# Mutating a helical minibinder against an immunoglobulin domain-containing protein

The starting design is a 63-residue minibinder with two helices, set against an immunoglobulin domain-containing protein from Alosa alosa.

Target: MFLVLFLMSFGTFHVHSVLSKPEQVTAYEGDTVTLHSRGNTTWTLSRIQWAIFQNDTLIATYQTGDLETDLIWSYKGRLTLNTTTGDLQIKNVTRKDNKSYSVLLMDNNNDQYNHDIQLNVRGETGPRS

Starting design: VSEAIEAALAALRRARRRLEARYDRALRGHDGDGDADEIRRLRREINRLRFEIHELVLKRRRQ

Computed backbone of the complex, before any changes:
């Protein structure tokens, strides 16, 4: 495990760190995939923020009766956010969804939690079609 | 007004990158329990900055 040394160089750490730390989720093109927040199930969530980790691109947010899932056009119509669990469902995934996702949760007591997920979308029909 | 939001975003992102660099170094040099406490503290501080950044991004979008 030599991953930490490369994180500082040129993003080669990204590949190794993602494999060793973030949860890995595999899906196939056309699938509906659920990204689990892994938050404390006893929390009453007051805020949920899902973003693409690399550039802080927000794709789904919830705060106090304000649910937004159409923030980014490439995800428009494909996202469902469970505001009780913080889980994010992505419908009809493609290889363009192969990204590192991050969720930030806040409960009613301003306690915070984060979880990172690498989504790996494989295309059975891509190289062979 | 939007210039103030962009300046704040740039400052917050710089601060987050500095904390992320400290976090990565703490992970590399971690040998004892003291480093574990620092790692947890840094992660919490990074997440606080991420919430602030995300709030400004949403505020910018509403303009």
């Amino acid at each position: 495990m030599f991953l930490v040394l490369f994180l500082m160089s040129f993003g080669t750490f990204h590949v190794h760190s993602v494999l060793s730390k973030p949860e890995q989720v595999t899906a196939y093109e056309g699938d509906t995939v659920t990204l689990h927040s892994r938050g404390n199930t006893t929390w009453t969530l007051s805020r949920i923020q899902w973003a693409i980790f690399q550039n802080d691109t927000l794709i789904a947010t919830y705060q106090t009766g304000d649910l937004e899932t159409d923030l980014i056009w490439s995800y428009k119509g494909r996202l469902t956010l469970n505001t009780t669990t913080g889980d994010l469902q992505i419908k009809n995934v493609t290889r363009k969804d192969n990204k590192s996702y991050s969720v930030l949760l806040m409960d009613n007591n301003n306690d915070q939690y984060n979880h990172d997920i690498q989504l790996n979308v494989r295309g059975e029909t891509g190289p062979r079609s | 007004v939007s210039e103030a939001i962009e300046a704040a975003l740039a400052a917050l992102r710089r601060a987050r990158r500095r904390l992320e660099a400290r976090y990565d170094r703490a992970l590399r040099g971690h040998d004892g329990d003291g480093d574990a406490d620092e790692i947890r503290r840094l992660r919490r501080e990074i997440n606080r900055l991420r919430f602030e950044i995300h709030e400004l991004v949403l505020k910018r979008r509403r303009q």

Helix 2 makes most of the contact. Its N47, R50 and F51 lie on the target strand carrying L104, while its H54 and E55 hydrogen-bond to target Q49. Further along, binder V57 and L58 meet the target's own L58, binder R61 reaches target L71, and binder R62 pairs with target D66. From helix 1, R13 and R16 form salt bridges with target D56.

All structures and binding effects here come from prediction, not from laboratory measurement. Each trial mutates the reference, meaning the best design so far, and is compared with it.

## Trial 1: R50P

With R50P, predicted affinity for the target falls sharply. In the reference, binder R50 hydrogen-bonds to target S102 and packs against target L104; the variant has no reliable placement. Proline lacks both arginine's reach and the backbone NH that a helix needs, so it probably distorts helix 2 in the middle of the binding face. R50 stays.

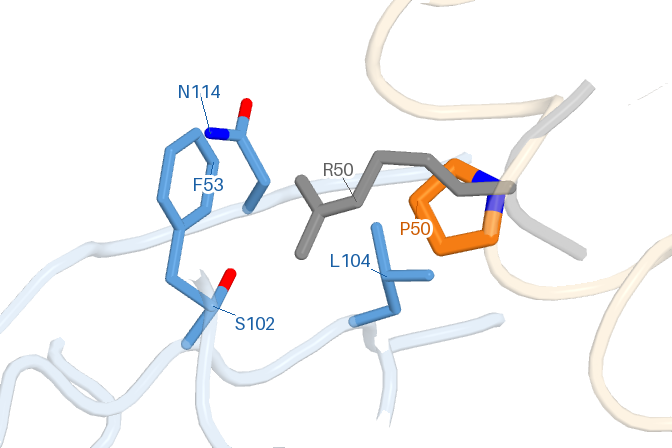
R50P overlaid on the earlier pose near target S102, L104 and N114, with the old side chain gray, the new one orange and target residues blue. Each close-up shows one of several predicted models, with close polar atoms joined by dashes; the description keeps to bonds found in a majority of the models.

## Trial 2: R16A

In this model, R16A appears to leave the binder worse at binding. R16, on helix 1, forms a salt bridge with target D56, and with alanine the model cannot settle on a pose. Alanine suits a helix well, so the loss more likely reflects the missing charge pair, which binder R13 apparently cannot make up for. The reference is unchanged.

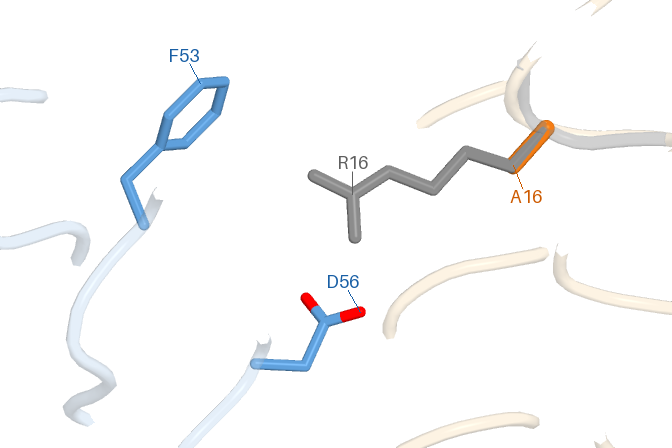
R16A overlaid on the earlier pose, with target F53 and D56.

## Trial 3: R61Q

Our model suggests that R61Q enhances recognition of the target. Near the end of helix 2, R61 lies against target L71 and hydrogen-bonds to its backbone. The shorter, neutral glutamine makes the same kinds of contact with target L58 instead, and the pose shifts.

Binder H54 now touches target L104, and binder V57 touches target D56. Binder L58 leaves target L58, and binder R62 loses its salt bridge to target D66. The benefit may come from this reseating as a whole. R61Q enters the reference.

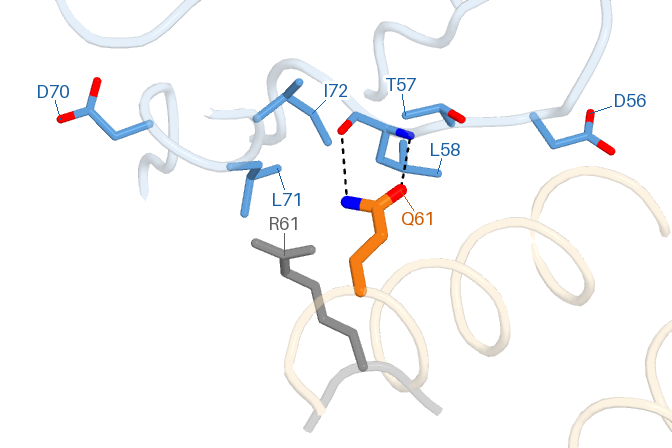
R61Q with target L58, L71 and neighboring loop residues.

## Trial 4: R50K

For R50K, predicted affinity improves. Lysine keeps arginine's packing on target L104 but hydrogen-bonds to target N114 instead of S102, and binder F51 picks up contact with target L105. Unlike proline, lysine preserves a helical backbone and a long, positively charged side chain, and its smaller tip may fit these strands more easily than arginine's. R50K is carried forward.

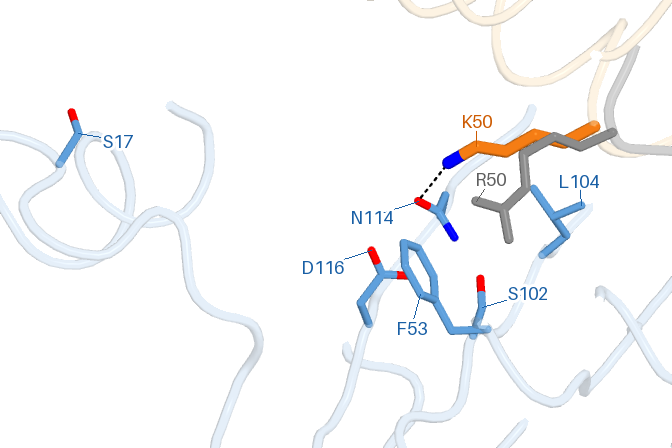
R50K with target S102, L104 and N114.

## Trial 5: F51N/H54L

In this model, F51N/H54L appears to make binding much weaker. Binder F51 spreads across target R47, Q49, L104, L105, M106 and Q112, while binder H54 hydrogen-bonds to target Q49 and packs on target D56, L58 and L104. The variant yields no trustworthy pose. Asparagine gives up a broad nonpolar surface and leucine gives up a hydrogen bond, but this trial cannot divide the blame. Neither is kept.

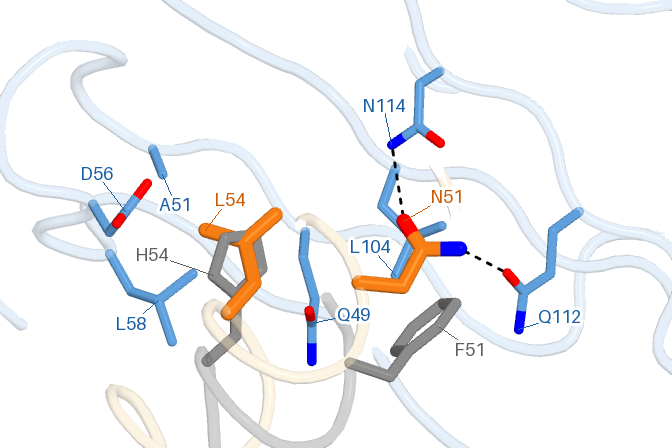
F51N/H54L with target Q49, L58, L104 and Q112.

## Trial 6: R48D

Our model suggests that R48D has little effect on recognition. Binder R48 hydrogen-bonds to target Q112 through the backbone, and aspartate also bonds to that residue, which may explain why reversing the charge is tolerated. Binder K50 and H54 lose their packing on target L104, and binder F51 loses target L105, without an evident cost. The reference retains R48.

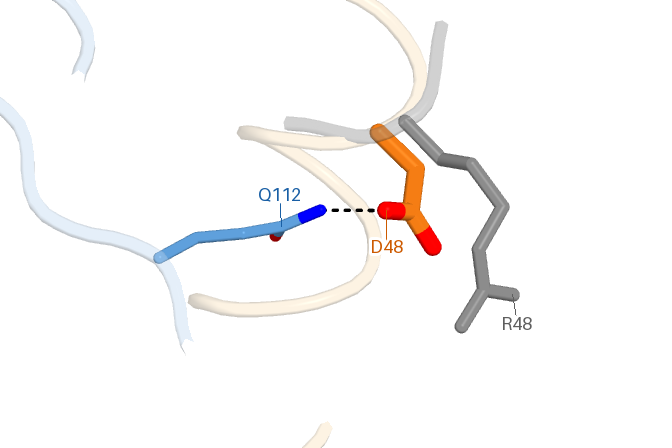
R48D beside target Q112.

## Trial 7: H54M

Predicted affinity drops steeply with H54M, and the binder can no longer be placed with confidence. This time binder F51 is intact, so changing position 54 is enough to do the damage. Histidine offers a flat ring for packing between target L58 and L104, along with a nitrogen for bonding to target Q49. Methionine, like the leucine tried earlier, supplies neither, which suggests that nonpolar bulk alone is insufficient. H54 stays.

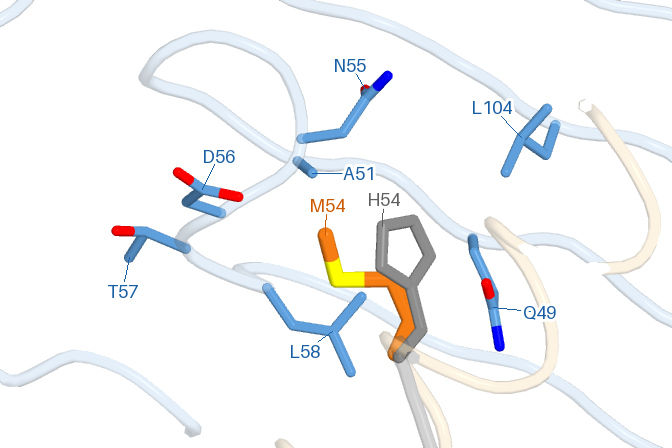
H54M among target Q49, A51, D56, L58 and L104.

## Trial 8: V57L

In this model, V57L appears to leave the binder far worse at binding. Binder V57 rests against D56 and L58 in a target loop, and the leucine variant finds no dependable pose. Leucine is also nonpolar and generally favors helices more than valine does, so size or shape is the likelier problem: its extra reach may crowd the loop. The mutation is dropped.

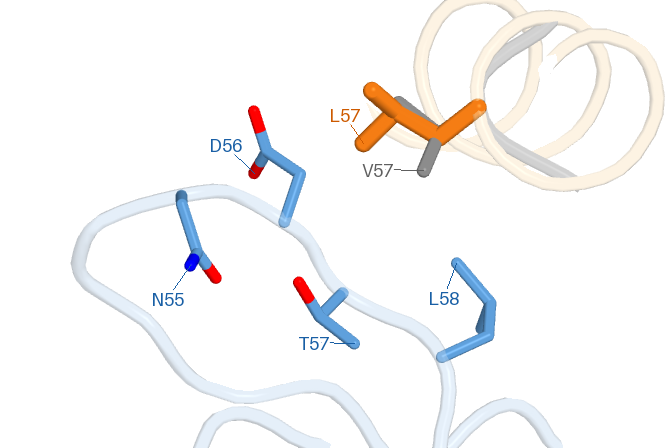
V57L overlaid on the earlier pose, beside target N55, D56, T57 and L58.

## Trial 9: R43Q/R62K

Our model suggests that R43Q/R62K strengthens recognition of the target. Neither of these helix 2 arginines has a lasting target contact in the reference, and Q43 has none either. K62, however, forms a salt bridge with target E68, giving the end of the helix a charged partner again. That is the more plausible source of the gain, although neither mutation is tried alone. Both join the reference.

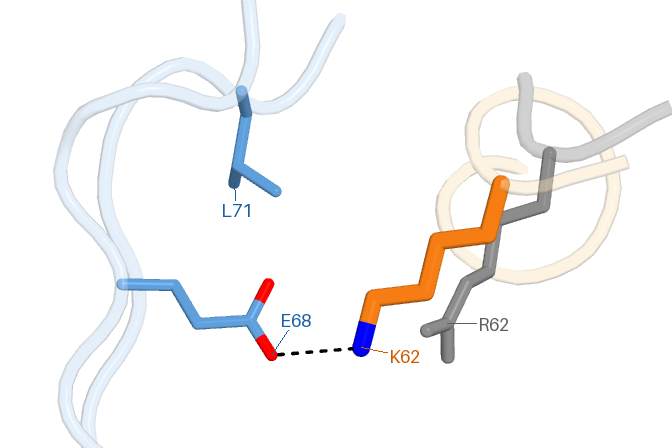
R62K with target E68 and L71.

## Trial 10: K62H

With K62H, predicted affinity worsens. The salt bridge from binder K62 to target E68 disappears, and histidine only grazes target L71. Histidine is shorter and mostly uncharged at neutral pH, making it a poor replacement in an ion pair. Charge alone may not be enough, since arginine here had no stable partner after the pose shifted. K62 is retained.

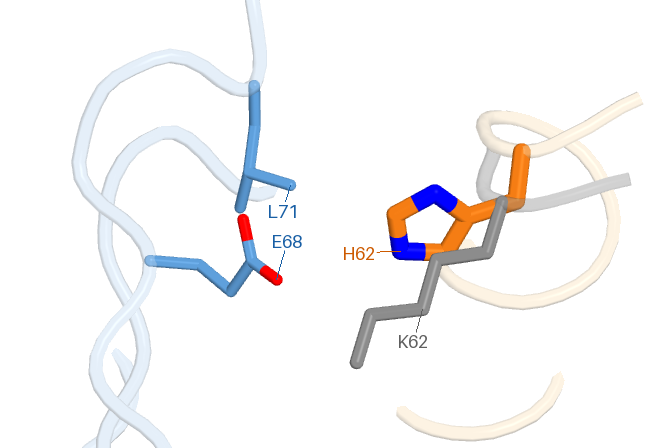
K62H with target E68 and L71.

## Trial 11: I53H/V57H

In this model, I53H/V57H appears to weaken binding severely, leaving no credible pose. Binder I53 and V57 sit one helical turn apart, both against target D56, with V57 also on target L58. The mutations replace compact, branched side chains with polar rings. Crowding at position 57 would agree with the V57L result, but I53H could contribute too. The reference keeps both original residues.

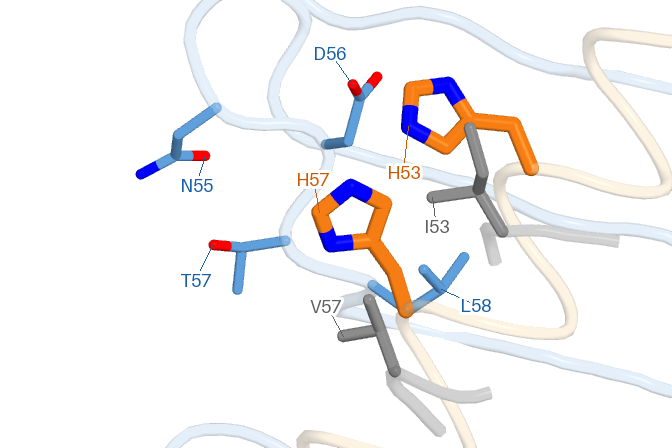
I53H/V57H beside target N55, D56, T57 and L58.

## Trial 12: E55D

Our model suggests that E55D improves recognition. Like glutamate, aspartate at binder position 55 forms a salt bridge with target R47 and a hydrogen bond with target Q49. Elsewhere, binder N47 stops packing on target L104. These contacts do not explain the gain, though a shorter side chain might give up less freedom on binding. E55D is carried forward.

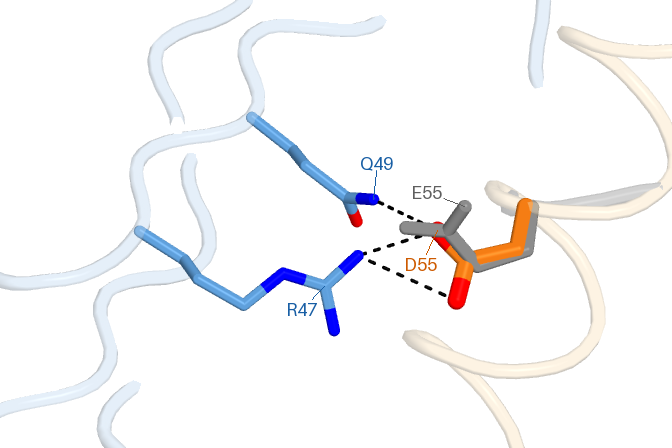
E55D with target R47 and Q49.

## Trial 13: D24R

Predicted affinity is roughly maintained with D24R. Binder D24, on helix 1, only brushes target L19, and arginine makes no persistent contact. With so little interaction in this reference, even a charge reversal probably has little to disturb. D24 remains.

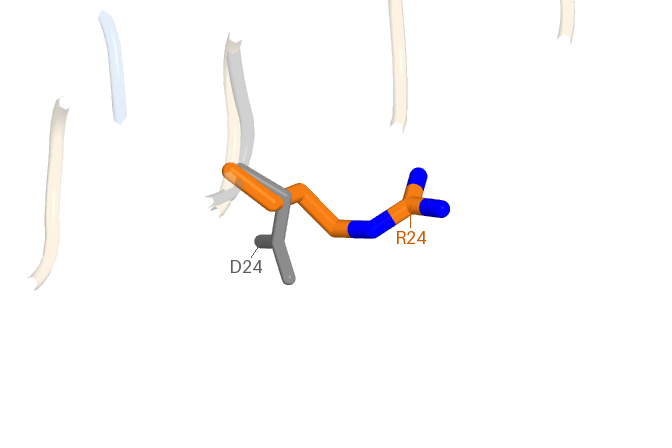
D24R with the old binder overlaid on the new pose and no target residue close enough to draw.

## Trial 14: R17D

In this model, R17D appears to leave the binder better at binding. Binder R17 has no regular contact with the target, and aspartate only lightly touches target H14. The larger changes are nearby on helix 1: R16 packs on target H14, E20 hydrogen-bonds to it, and D24 hydrogen-bonds to target S17. Removing a positive charge from this arginine-rich stretch may help the target's N-terminal segment settle alongside. R17D enters the reference.

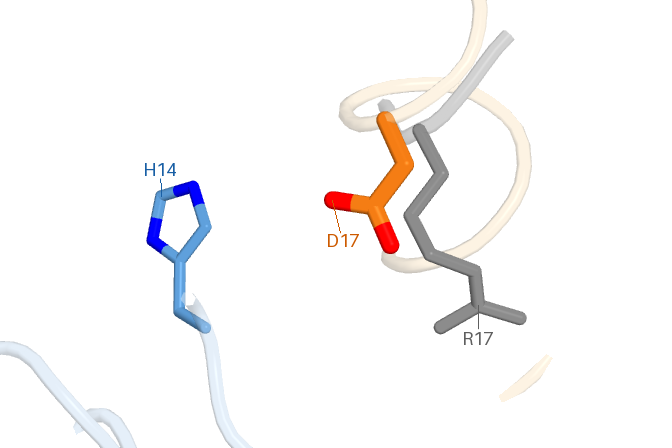
R17D beside target H14.

## Trial 15: R28G/L58R

Our model suggests that R28G/L58R greatly hinders recognition. On helix 1, glycine loses the packing of R28 against target L19. On helix 2, arginine keeps the contact that binder L58 now makes with target L58, gives up target L71, and forms salt bridges with target D66 and E68. Binder N47 regains target L104, but binder V57 and Q61 both lose their packing on target L58.

New salt bridges evidently do not guarantee a better prediction. Disrupted nonpolar packing or a helix loosened by glycine could be responsible, and the two cannot be separated here. Neither mutation is kept.

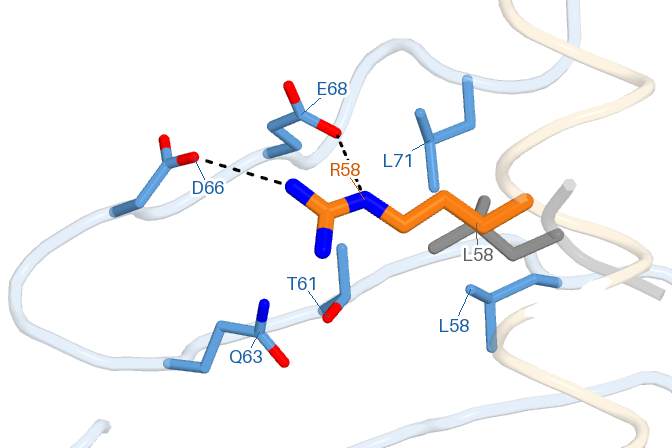
L58R with target L58, D66, E68 and L71.

## Trial 16: I39L/E52A

For I39L/E52A, predicted affinity is about the same. Neither helix 2 position holds a contact with the target before or after mutation. Leucine and alanine both suit a helix, so the fold probably absorbs them without altering the binding face. The reference is unchanged.

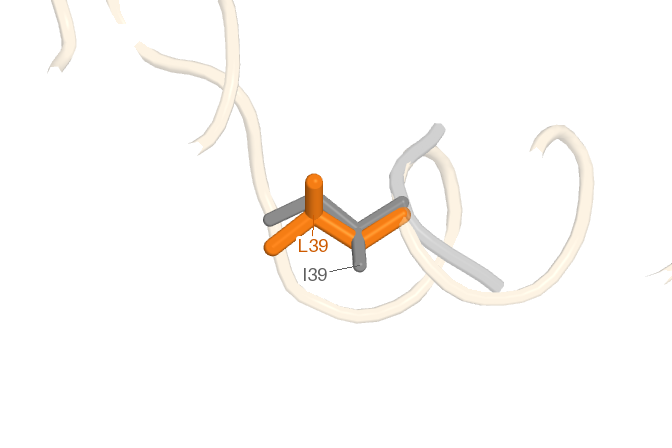
I39L, with no target residue near enough to draw.

## The resulting design

The best design is the one from trial 14, carrying R17D/R43Q/R50K/E55D/R61Q/R62K. Its interface is modelled with confidence, and it is predicted to bind far better than the starting design.

Final sequence: VSEAIEAALAALRRARDRLEARYDRALRGHDGDGDADEIRRLQREINRLKFEIHDLVLKRQKQ

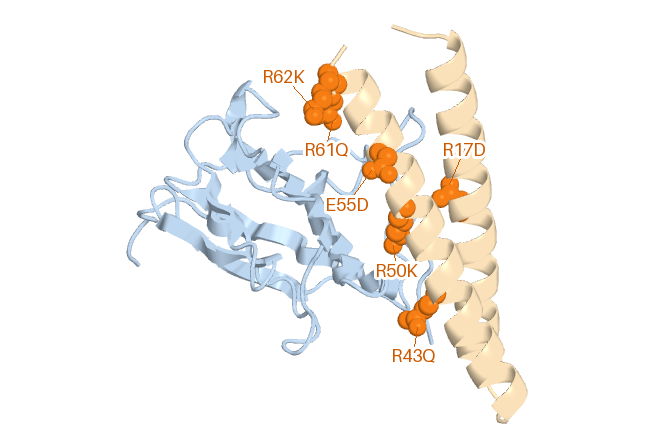
The whole final complex, with the target pale blue, the binder pale orange and side chains that differ from the start as orange spheres.

## What this target wants from a binder

The predictions favor an unbroken helix 2 lying across the target's strands and the loop around its L58. At the center, they favor histidine at binder position 54, combining ring packing with a hydrogen bond to target Q49, and a small valine at 57. Binder F51 covers the patch around target L104 and M106, while binder I53 and L58 add nonpolar packing. These look worth preserving, though each was changed only alongside another residue.

Around that center, the favored binder residues are lysine at 50 for target L104 and N114, aspartate at 55 for target R47 and Q49, glutamine at 61 for the target L58 backbone, and lysine at 62 for target E68. On helix 1, the predictions favor keeping R16 paired with target D56 and placing aspartate at 17, with E20 and D24 meeting target H14 and S17.

Binder positions 24, 39, 48 and 52 tolerate the substitutions tried. The predictions argue against proline within the binding helix, purely nonpolar replacements at 54, larger side chains at 57, and giving up the salt bridges at 16 or 62. They also urge caution about trading packing around target L58 for extra charge pairs.